The target is the UPF0250 protein SAMN05660831_01950 from Pseudomonadota.

Target sequence: MSEEETAFEFPCTFPLKVMGSHDEAFESEVLALVRDHVGEPGEEAIQRRASRNGRYLSLTVTFTATSKAQLDDLYRALNASDRVLMTL

Starting antibody Fv: VH: QVQLQESGPGLVKPSETLSLTCTVSGFIISGHNWHWVRQAPGKGLEWLGVILKDRHAFYNTPFTSRLTISVDTSKNQFSLKLSSVTAADTAVYYCARFSMLGPNHWGQGTLVTVSS VL: EIVLTQSPDFQSVTPKEKVTITCRASQSVLIYFHWYQQKPDQSPKLLIKHATVLLSGIPSRFSGSGSGTDFTLTINSLEAEDAATYYCQQTYSELSTFGQGTKLEIK

The predicted pose of the binder on its target:
């Protein structure tokens, strides 16, 4: 055991948060990317929050992360998507 | 290699509009989100706002009536306009890109003094 | 608005000592929380992202811990070059905020 709990210890529960346009295409693309990298999230793992004017959707998708490389690959794919406006 | 550089007048009169431009090199600006942050002398960092890929902007609450952030893709630049300035708006202004996968990118900062 | 409150505002410290800086968020930011170091006349330098992940090139004496609302930056054996102002930042909200800063000085 290293001296601290200062780095991610895998596996861990990771709450991915992203924002994009409030439409089904954004949500579908995010969930597909999550599925491809970490597996299908259950509905209980998905939280949705619309912006005040309803124009934007924030998704929080909670999953078990198994490695830093897995997270890095997922973030890279999310950042490459035109539909993902922010990774929060 | 990404580089950000702030430019604009270093002196602005009270009640006028403070206008700054951030020139981006190493990235095509339209695929990313761009931030402005400022720091009054001897004070802390204050986040001002962000402009998103779709050109919508979010502004820190005290600035929603005075602040505009915009993008000029033809010049690979984004800009800040702050209207009705007072001495309280004297600060070093930074442009920035925050990255989840790597280092953040900050300009070197430019001091803007609001004085008659 | 998510308010970040740092403690202490100022600390005078002796080299080789362990230094702890805390930051409390007014609501949960999960792990979307970062620590910066800023020296006079310089842009802020990112030290730690996502509460605990040390950036490449940052000395291993720096570490971060916490999640949710309570976060800690630790410097395990202070060096003279660590005299600086430290800021916490949250990016959980699209309206990002910084803490008010903690200034460390060498005795």
């Amino acid at each position: 055991m290293s001296e601290e709990e200062t780095a991610f210890e895998f596996p861990c529960t990771f709450p991915l948060k992203v924002m994009g346009s409030h439409d089904e295409a954004f949500e579908s693309e995010v969930l597909a990317l999550v599925r491809d990298h970490v597996g299908e999230p259950g509905e209980e793992a998905i939280q949705r929050r619309a912006s005040r004017n309803g124009r934007y959707l924030s998704l929080t998708v909670t999953f078990t992360a198994t490695s830093k490389a897995q997270l890095d690959d997922l973030y890279r794919a999310l950042n490459a998507s035109d539909r993902v406006l922010m990774t929060l | 290699q990404v580089q950000l550089q702030e430019s604009g007048p270093g002196l602005v009169k009270p009640s006028e509009t403070l206008s700054l431009t951030c020139t981006v090199s190493g990235f095509i600006i339209s695929g990313h989100n761009w931030h402005w942050v400022r720091q009054a002398p001897g004070k802390g960092l204050e986040w001002l706002g962000v402009i998103l890929k779709d050109r919508h902007a979010f502004y820190n609450t005290p600035f929603t009536s005075r602040l505009t952030i915009s993008v000029d893709t033809s010049k690979n630049q984004f800009s800040l306009k702050l209207s009705s300035v007072t001495a309280a708006d004297t600060a070093v202004y930074y442009c920035a890109r925050f990255s989840m996968l790597g280092p953040n990118h900050w300009g070197q900062g430019t001091l803007v003094t609001v004085s008659s | 608005e998510i308010v970040l409150t740092q403690s202490p505002d100022f600390q005078s410290v002796t080299p080789k000592e362990k230094v702890t800086i805390t930051c409390r968020a007014s609501q949960s930011v999960l792990i979307y929380f970062h620590w910066y170091q800023q020296k006079p006349d310089q842009s802020p330098k990112l030290l730690i992202k996502h509460a605990t992940v040390l950036l490449s090139g940052i000395p291993s004496r720096f570490s971060g811990s916490g999640s949710g609302t309570d976060f800690t930056l630790t410097i395990n054996s202070l060096e003279a070059e660590d005299a600086a102002t430290y800021y916490c930042q949250q990016t959980y909200s699209e309206l990002s905020t910084f803490g008010q800063g903690t200034k460390l000085e060498i005795k």

All structures and binding outcomes here are computational predictions, and none has been measured.

The first design changes L to T at position L:30 (H: and L: mark the binder's heavy and light chains, each numbered sequentially, and target residues have no prefix). The edit likely leaves complex formation unaffected relative to the baseline, the best design so far, which is here the starting Fv. The CDR-L1 leucine rests against P15, whereas threonine keeps no steady contact. Elsewhere, L:S56 meets E5. The P15 contact appears dispensable, but with no predicted gain the leucine stays.

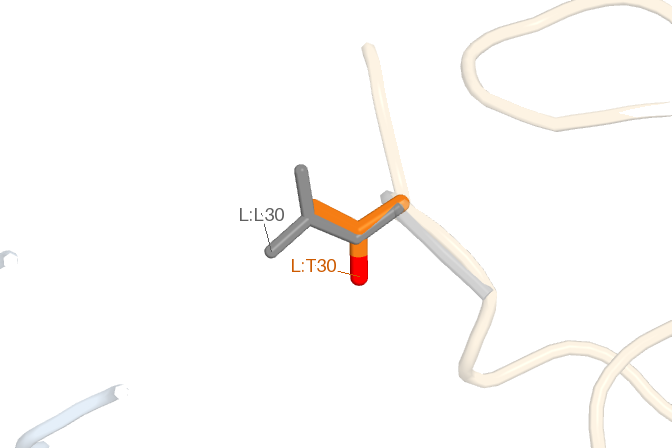
L to T at position L:30, old binder overlaid on the new pose, with the old side chain gray, the new one orange and no target residue (otherwise blue) near enough to draw. Throughout, dashed lines are the polar contacts of just the one model drawn; the discussion ignores those that don't recur across predictions.

Swap L to F at position H:101 and the Fv is predicted to bind much like the baseline. In CDR-H3, leucine lies against the helical residues Y75 and R76. Phenylalanine keeps Y75 and trades R76 for F8, F14 and L71, while H:M100 picks up F14. The extra hydrophobic contact seems only to balance the rearrangement, and the edit is set aside.

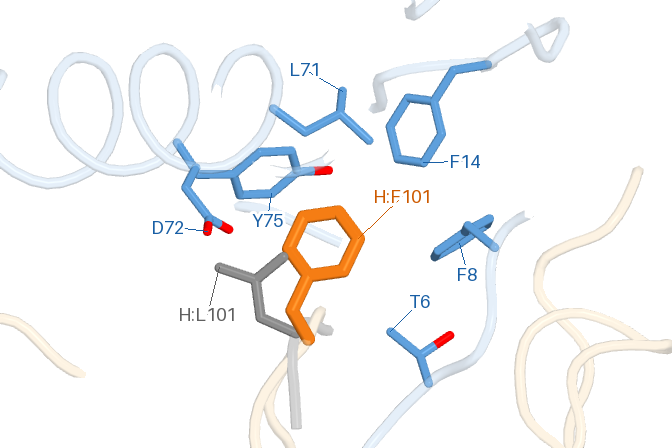
L to F at position H:101, old binder overlaid on the new pose, with F8, F14, L71 and Y75.

With Y to M at position L:92, the variant is expected to associate about as readily as the baseline. Both CDR-L3 residues lean on K17 and hydrogen-bond to it through their own backbone. That bond needs no particular side chain, which probably explains the tolerance. Tyrosine stays.

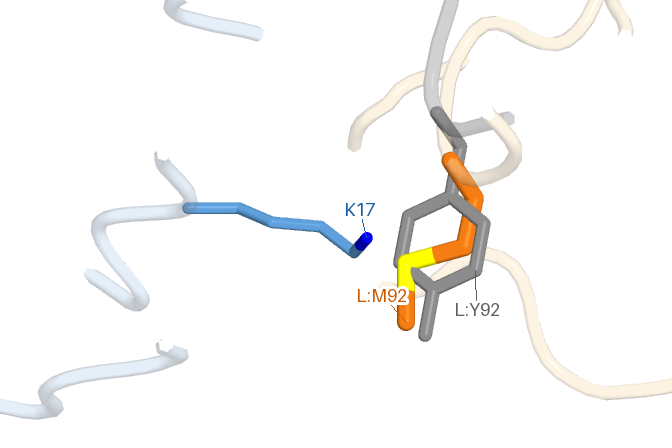
Y to M at position L:92, beside target K17.

The edit S to F at position L:93 is classed as neutral for predicted affinity. Serine only grazes L88. Phenylalanine settles against R49, but the neighbouring L:E94 loses its salt bridge to that arginine. One interaction may compensate for the other, and the baseline is unchanged.

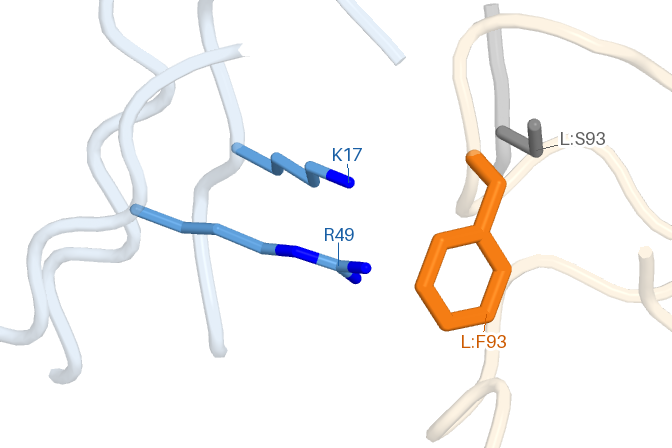
S to F at position L:93, with target K17 and R49.

Changing E to D at position L:94 likely disfavors complex formation. Glutamate lies along M19 and pairs with R49. Aspartate has the same charge but is one methylene shorter, and it merely brushes M19 and S51. Reach therefore seems to matter, since charge alone preserves neither interaction. Glutamate is retained.

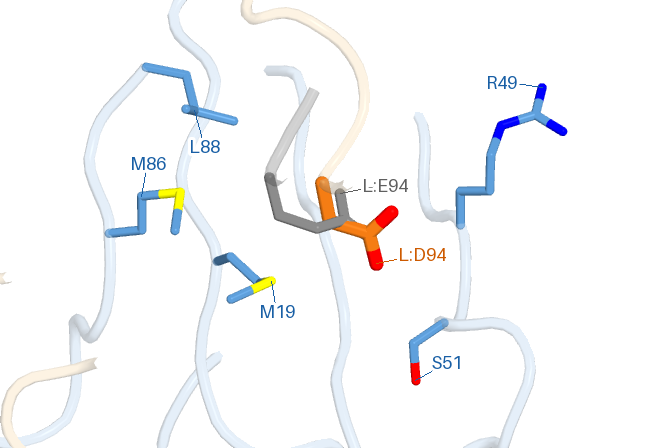
E to D at position L:94, with target M19, R49 and S51.

Swap K to Y at position H:53 and the result is a weaker predicted binder. This CDR-H2 lysine hydrogen-bonds to the backbone of S81 and V84 and rests on L85. Tyrosine loses both bonds and hardly reaches L85, and a new contact between H:M100 and F14 does not make up the difference. A flexible chain ending in an amine probably fits this target loop better than a rigid ring, so lysine stays.

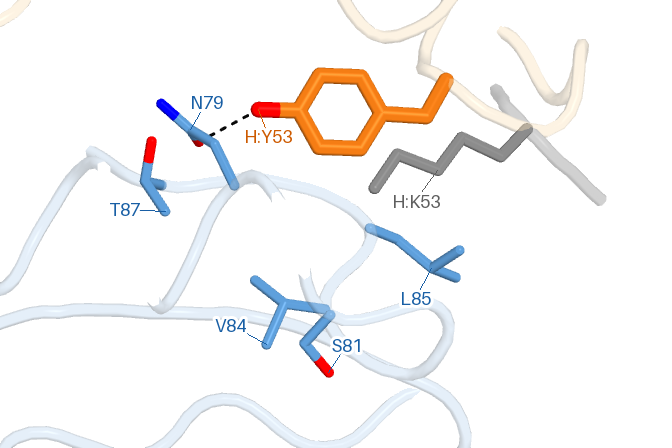
K to Y at position H:53, with target S81, V84 and L85.

The variant with E to K at position L:94 is predicted to associate far less readily than the baseline. Its complex cannot be modelled with confidence, so there are no new contacts to interpret. Plausibly, a positive charge where glutamate paired with R49 turns attraction into repulsion, which would cost more than shortening the acid. The edit is dropped.

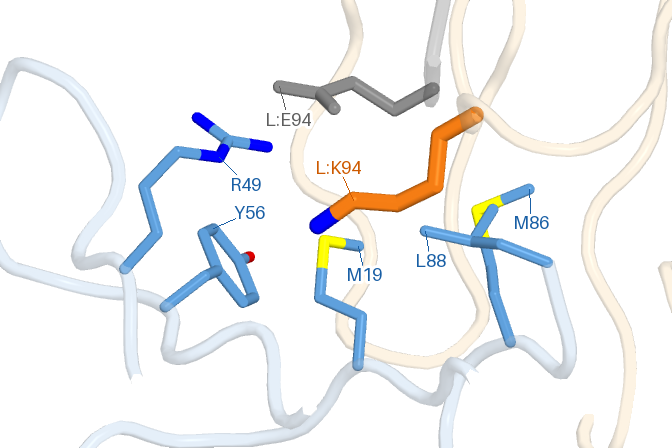
E to K at position L:94, variant overlaid on the earlier pose, with target M19, R49 and M86.

Changing L to F at position L:30 rates as affinity-neutral in the prediction. The ring gives up leucine's contact with P15 and only skims Q47. As with threonine, leaving P15 has no evident cost, and the added bulk finds little to rest on. The baseline stands.

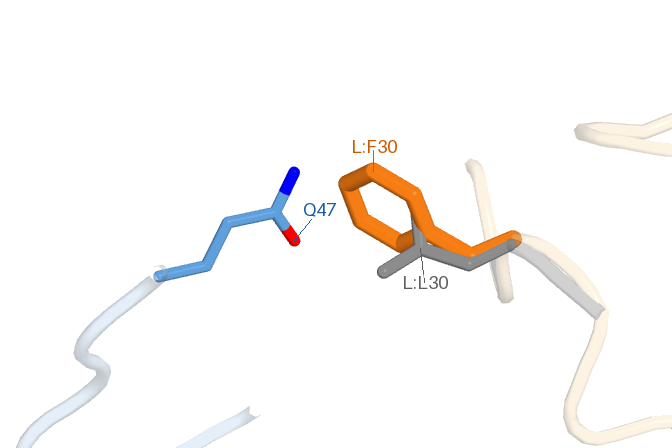
L to F at position L:30, old binder overlaid on the new pose, with target Q47.

The edit L to I at position L:30 likely makes little difference to complex formation. Isoleucine branches closer to the backbone, loses P15 and finds no lasting partner. Three different replacements now rank with leucine, which suggests a peripheral position. Leucine remains.

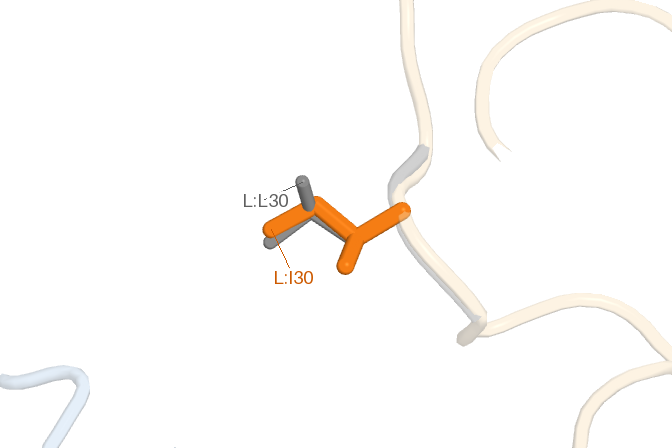
L to I at position L:30, old binder overlaid on the new pose, with no target residue near enough to draw.

Swap M to T at position H:100 and the Fv ends up a stronger predicted binder. Methionine makes only glancing contact with Y75, T87 and L88. Threonine sits against all three and hydrogen-bonds to T87, although H:L52 loses contact with M86. A compact side chain with a hydroxyl appears to suit this spot between the target's helix and its C-terminal residues. This design becomes the baseline.

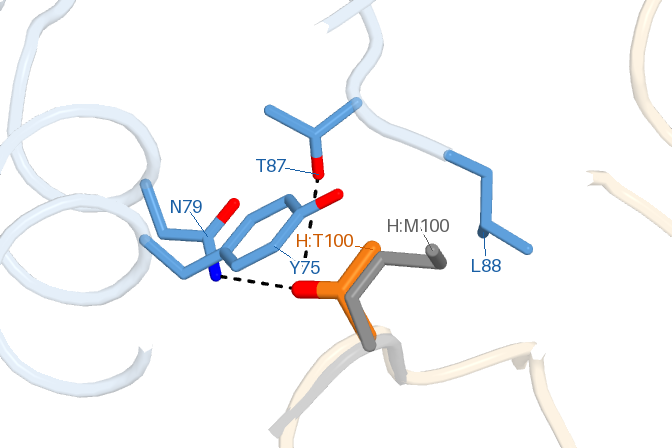
M to T at position H:100, with target Y75, N79, T87 and L88.

Adding V to E at position L:53 gives a variant expected to associate more readily than that baseline. The CDR-L2 valine makes a hydrophobic contact with F8, whereas glutamate forms a salt bridge with the helical K68. L:K49 also comes close to K68, an unfavorable pairing of like charges that the new acid may help offset. The edit is carried forward alongside H:T100.

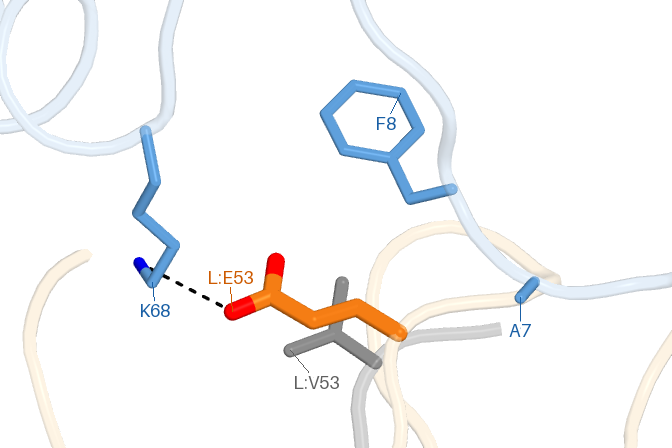
V to E at position L:53, with target A7, F8 and K68.

Next door, T to V at position L:52 is classed as enhancing predicted affinity. Threonine scarcely meets F8, while valine nestles against A7 and F8 and makes a backbone-to-backbone hydrogen bond with A7. L:H50 regains a contact with F8 seen in the starting Fv, and L:K49 no longer crowds K68. Replacing a hydroxyl with a methyl probably lets the loop lie closer to this nonpolar stretch, so that the backbones can pair. The baseline now includes this edit too.

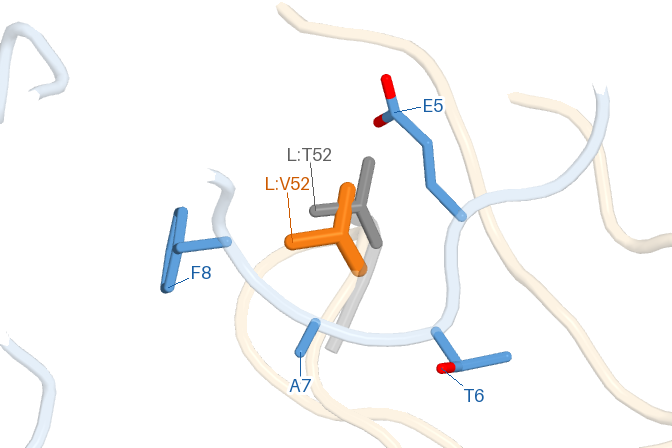
T to V at position L:52, with target E5, T6, A7 and F8.

Changing Y to W at position L:92 likely leaves complex formation about where it is. Tryptophan reproduces both the backbone hydrogen bond and the packing with K17, as methionine does in the earlier background. The larger ring finds no further partner and is not adopted.

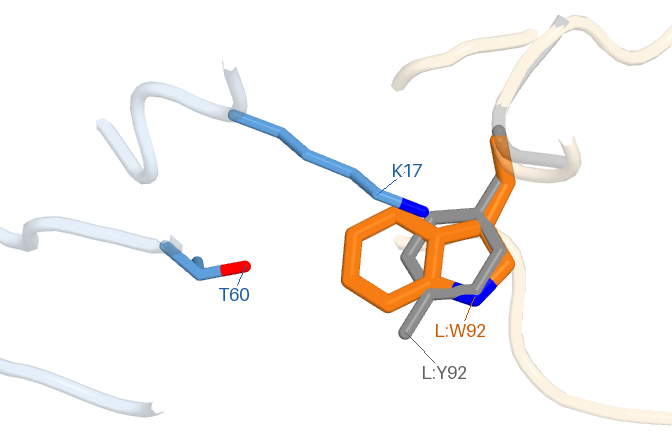
Y to W at position L:92, with target K17 and T60.

Swap F to I at position H:58 and predicted binding stays level with the baseline. Phenylalanine spans the strand residues M19 and Y56. Isoleucine holds only Y56, which H:L52 now also touches, and L:K49 is again near K68. An aliphatic group seems adequate here but offers no advantage, so phenylalanine stays.

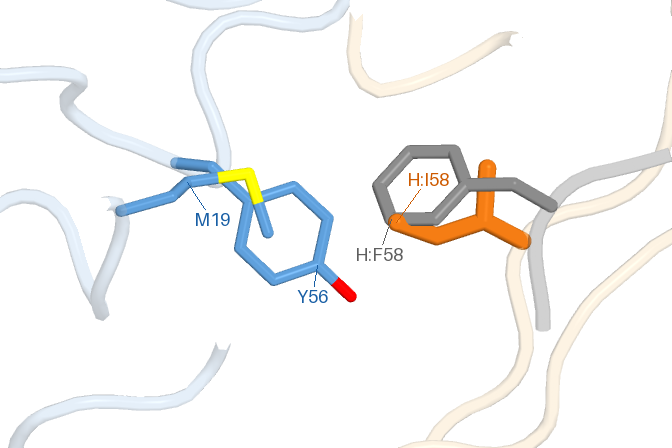
F to I at position H:58, with target M19 and Y56.

With Y to F at position L:32, the variant is modelled to associate about as readily as the baseline. Removing the hydroxyl removes hydrogen bonds to the backbone of P15 and K17. The ring still lies on K17 and L88 and now also on P15, which L:L30 releases. Ring packing may be the main contribution, with the bonds roughly repaying the cost of taking polar groups out of water. Tyrosine is kept.

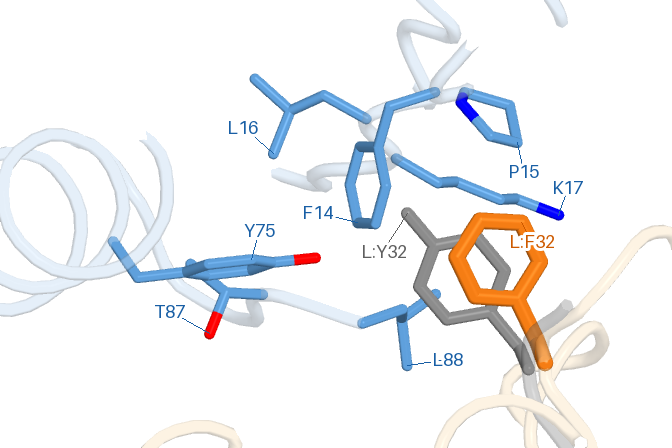
Y to F at position L:32, with target P15, K17 and L88.

The edit H to N at position H:56 comes out neutral for predicted affinity. Histidine rests against Y56, whereas asparagine hydrogen-bonds to it, and L:K49 again approaches K68. The two ways of engaging this tyrosine appear comparable, and the baseline is unchanged.

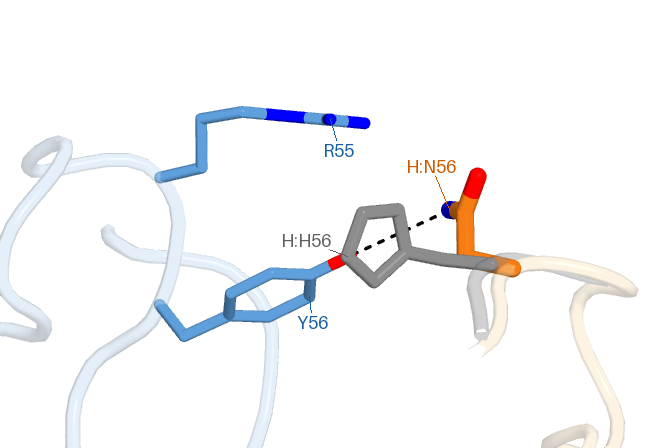
H to N at position H:56, with target R55 and Y56.

The best design overall combines M to T at position H:100, V to E at position L:53 and T to V at position L:52. It ranks far above the starting Fv in predicted binding, and its interface is modelled with confidence.

Final sequence: VH: QVQLQESGPGLVKPSETLSLTCTVSGFIISGHNWHWVRQAPGKGLEWLGVILKDRHAFYNTPFTSRLTISVDTSKNQFSLKLSSVTAADTAVYYCARFSTLGPNHWGQGTLVTVSS VL: EIVLTQSPDFQSVTPKEKVTITCRASQSVLIYFHWYQQKPDQSPKLLIKHAVELLSGIPSRFSGSGSGTDFTLTINSLEAEDAATYYCQQTYSELSTFGQGTKLEIK

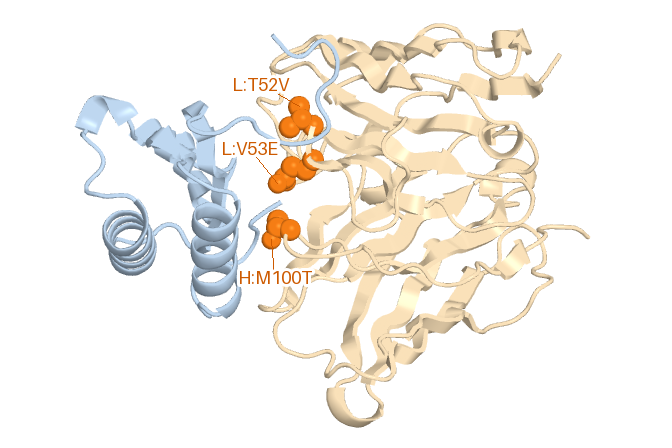
The whole final complex, with the target pale blue, the binder pale orange and the side chains that differ from the start as orange spheres.

Against this target, the predictions favor a small hydroxyl-bearing residue at H:100, where threonine fits against Y75, T87 and L88 and, in the final complex, hydrogen-bonds to both N79 and T87. In CDR-L2 they favor a compact hydrophobic residue at L:52 against A7 and F8, next to a glutamate at L:53 that pairs with K68 and also touches F8. With these in place, the backbones of L:V52 and L:L54 bond to those of A7 and T6.

They also favor keeping lysine at H:53, for the backbone of S81 and V84, and glutamate at L:94. The reason for the latter is less certain: its salt bridge to R49 is lost without penalty when L:93 is phenylalanine, and in the final complex it rests on M86 instead. The edits to avoid are tyrosine at H:53, aspartate at L:94 and, above all, lysine at L:94.

Elsewhere the predictions allow more freedom. Tyrosine or phenylalanine serves at L:32, and L:92 holds K17 with any of the three large side chains tried. The replacements at L:30, L:93, H:56, H:58 and H:101 alter contacts with little change in predicted binding. None of the larger aromatic substitutions brings a gain, so the predictions favor close fit and well-placed charge over added bulk.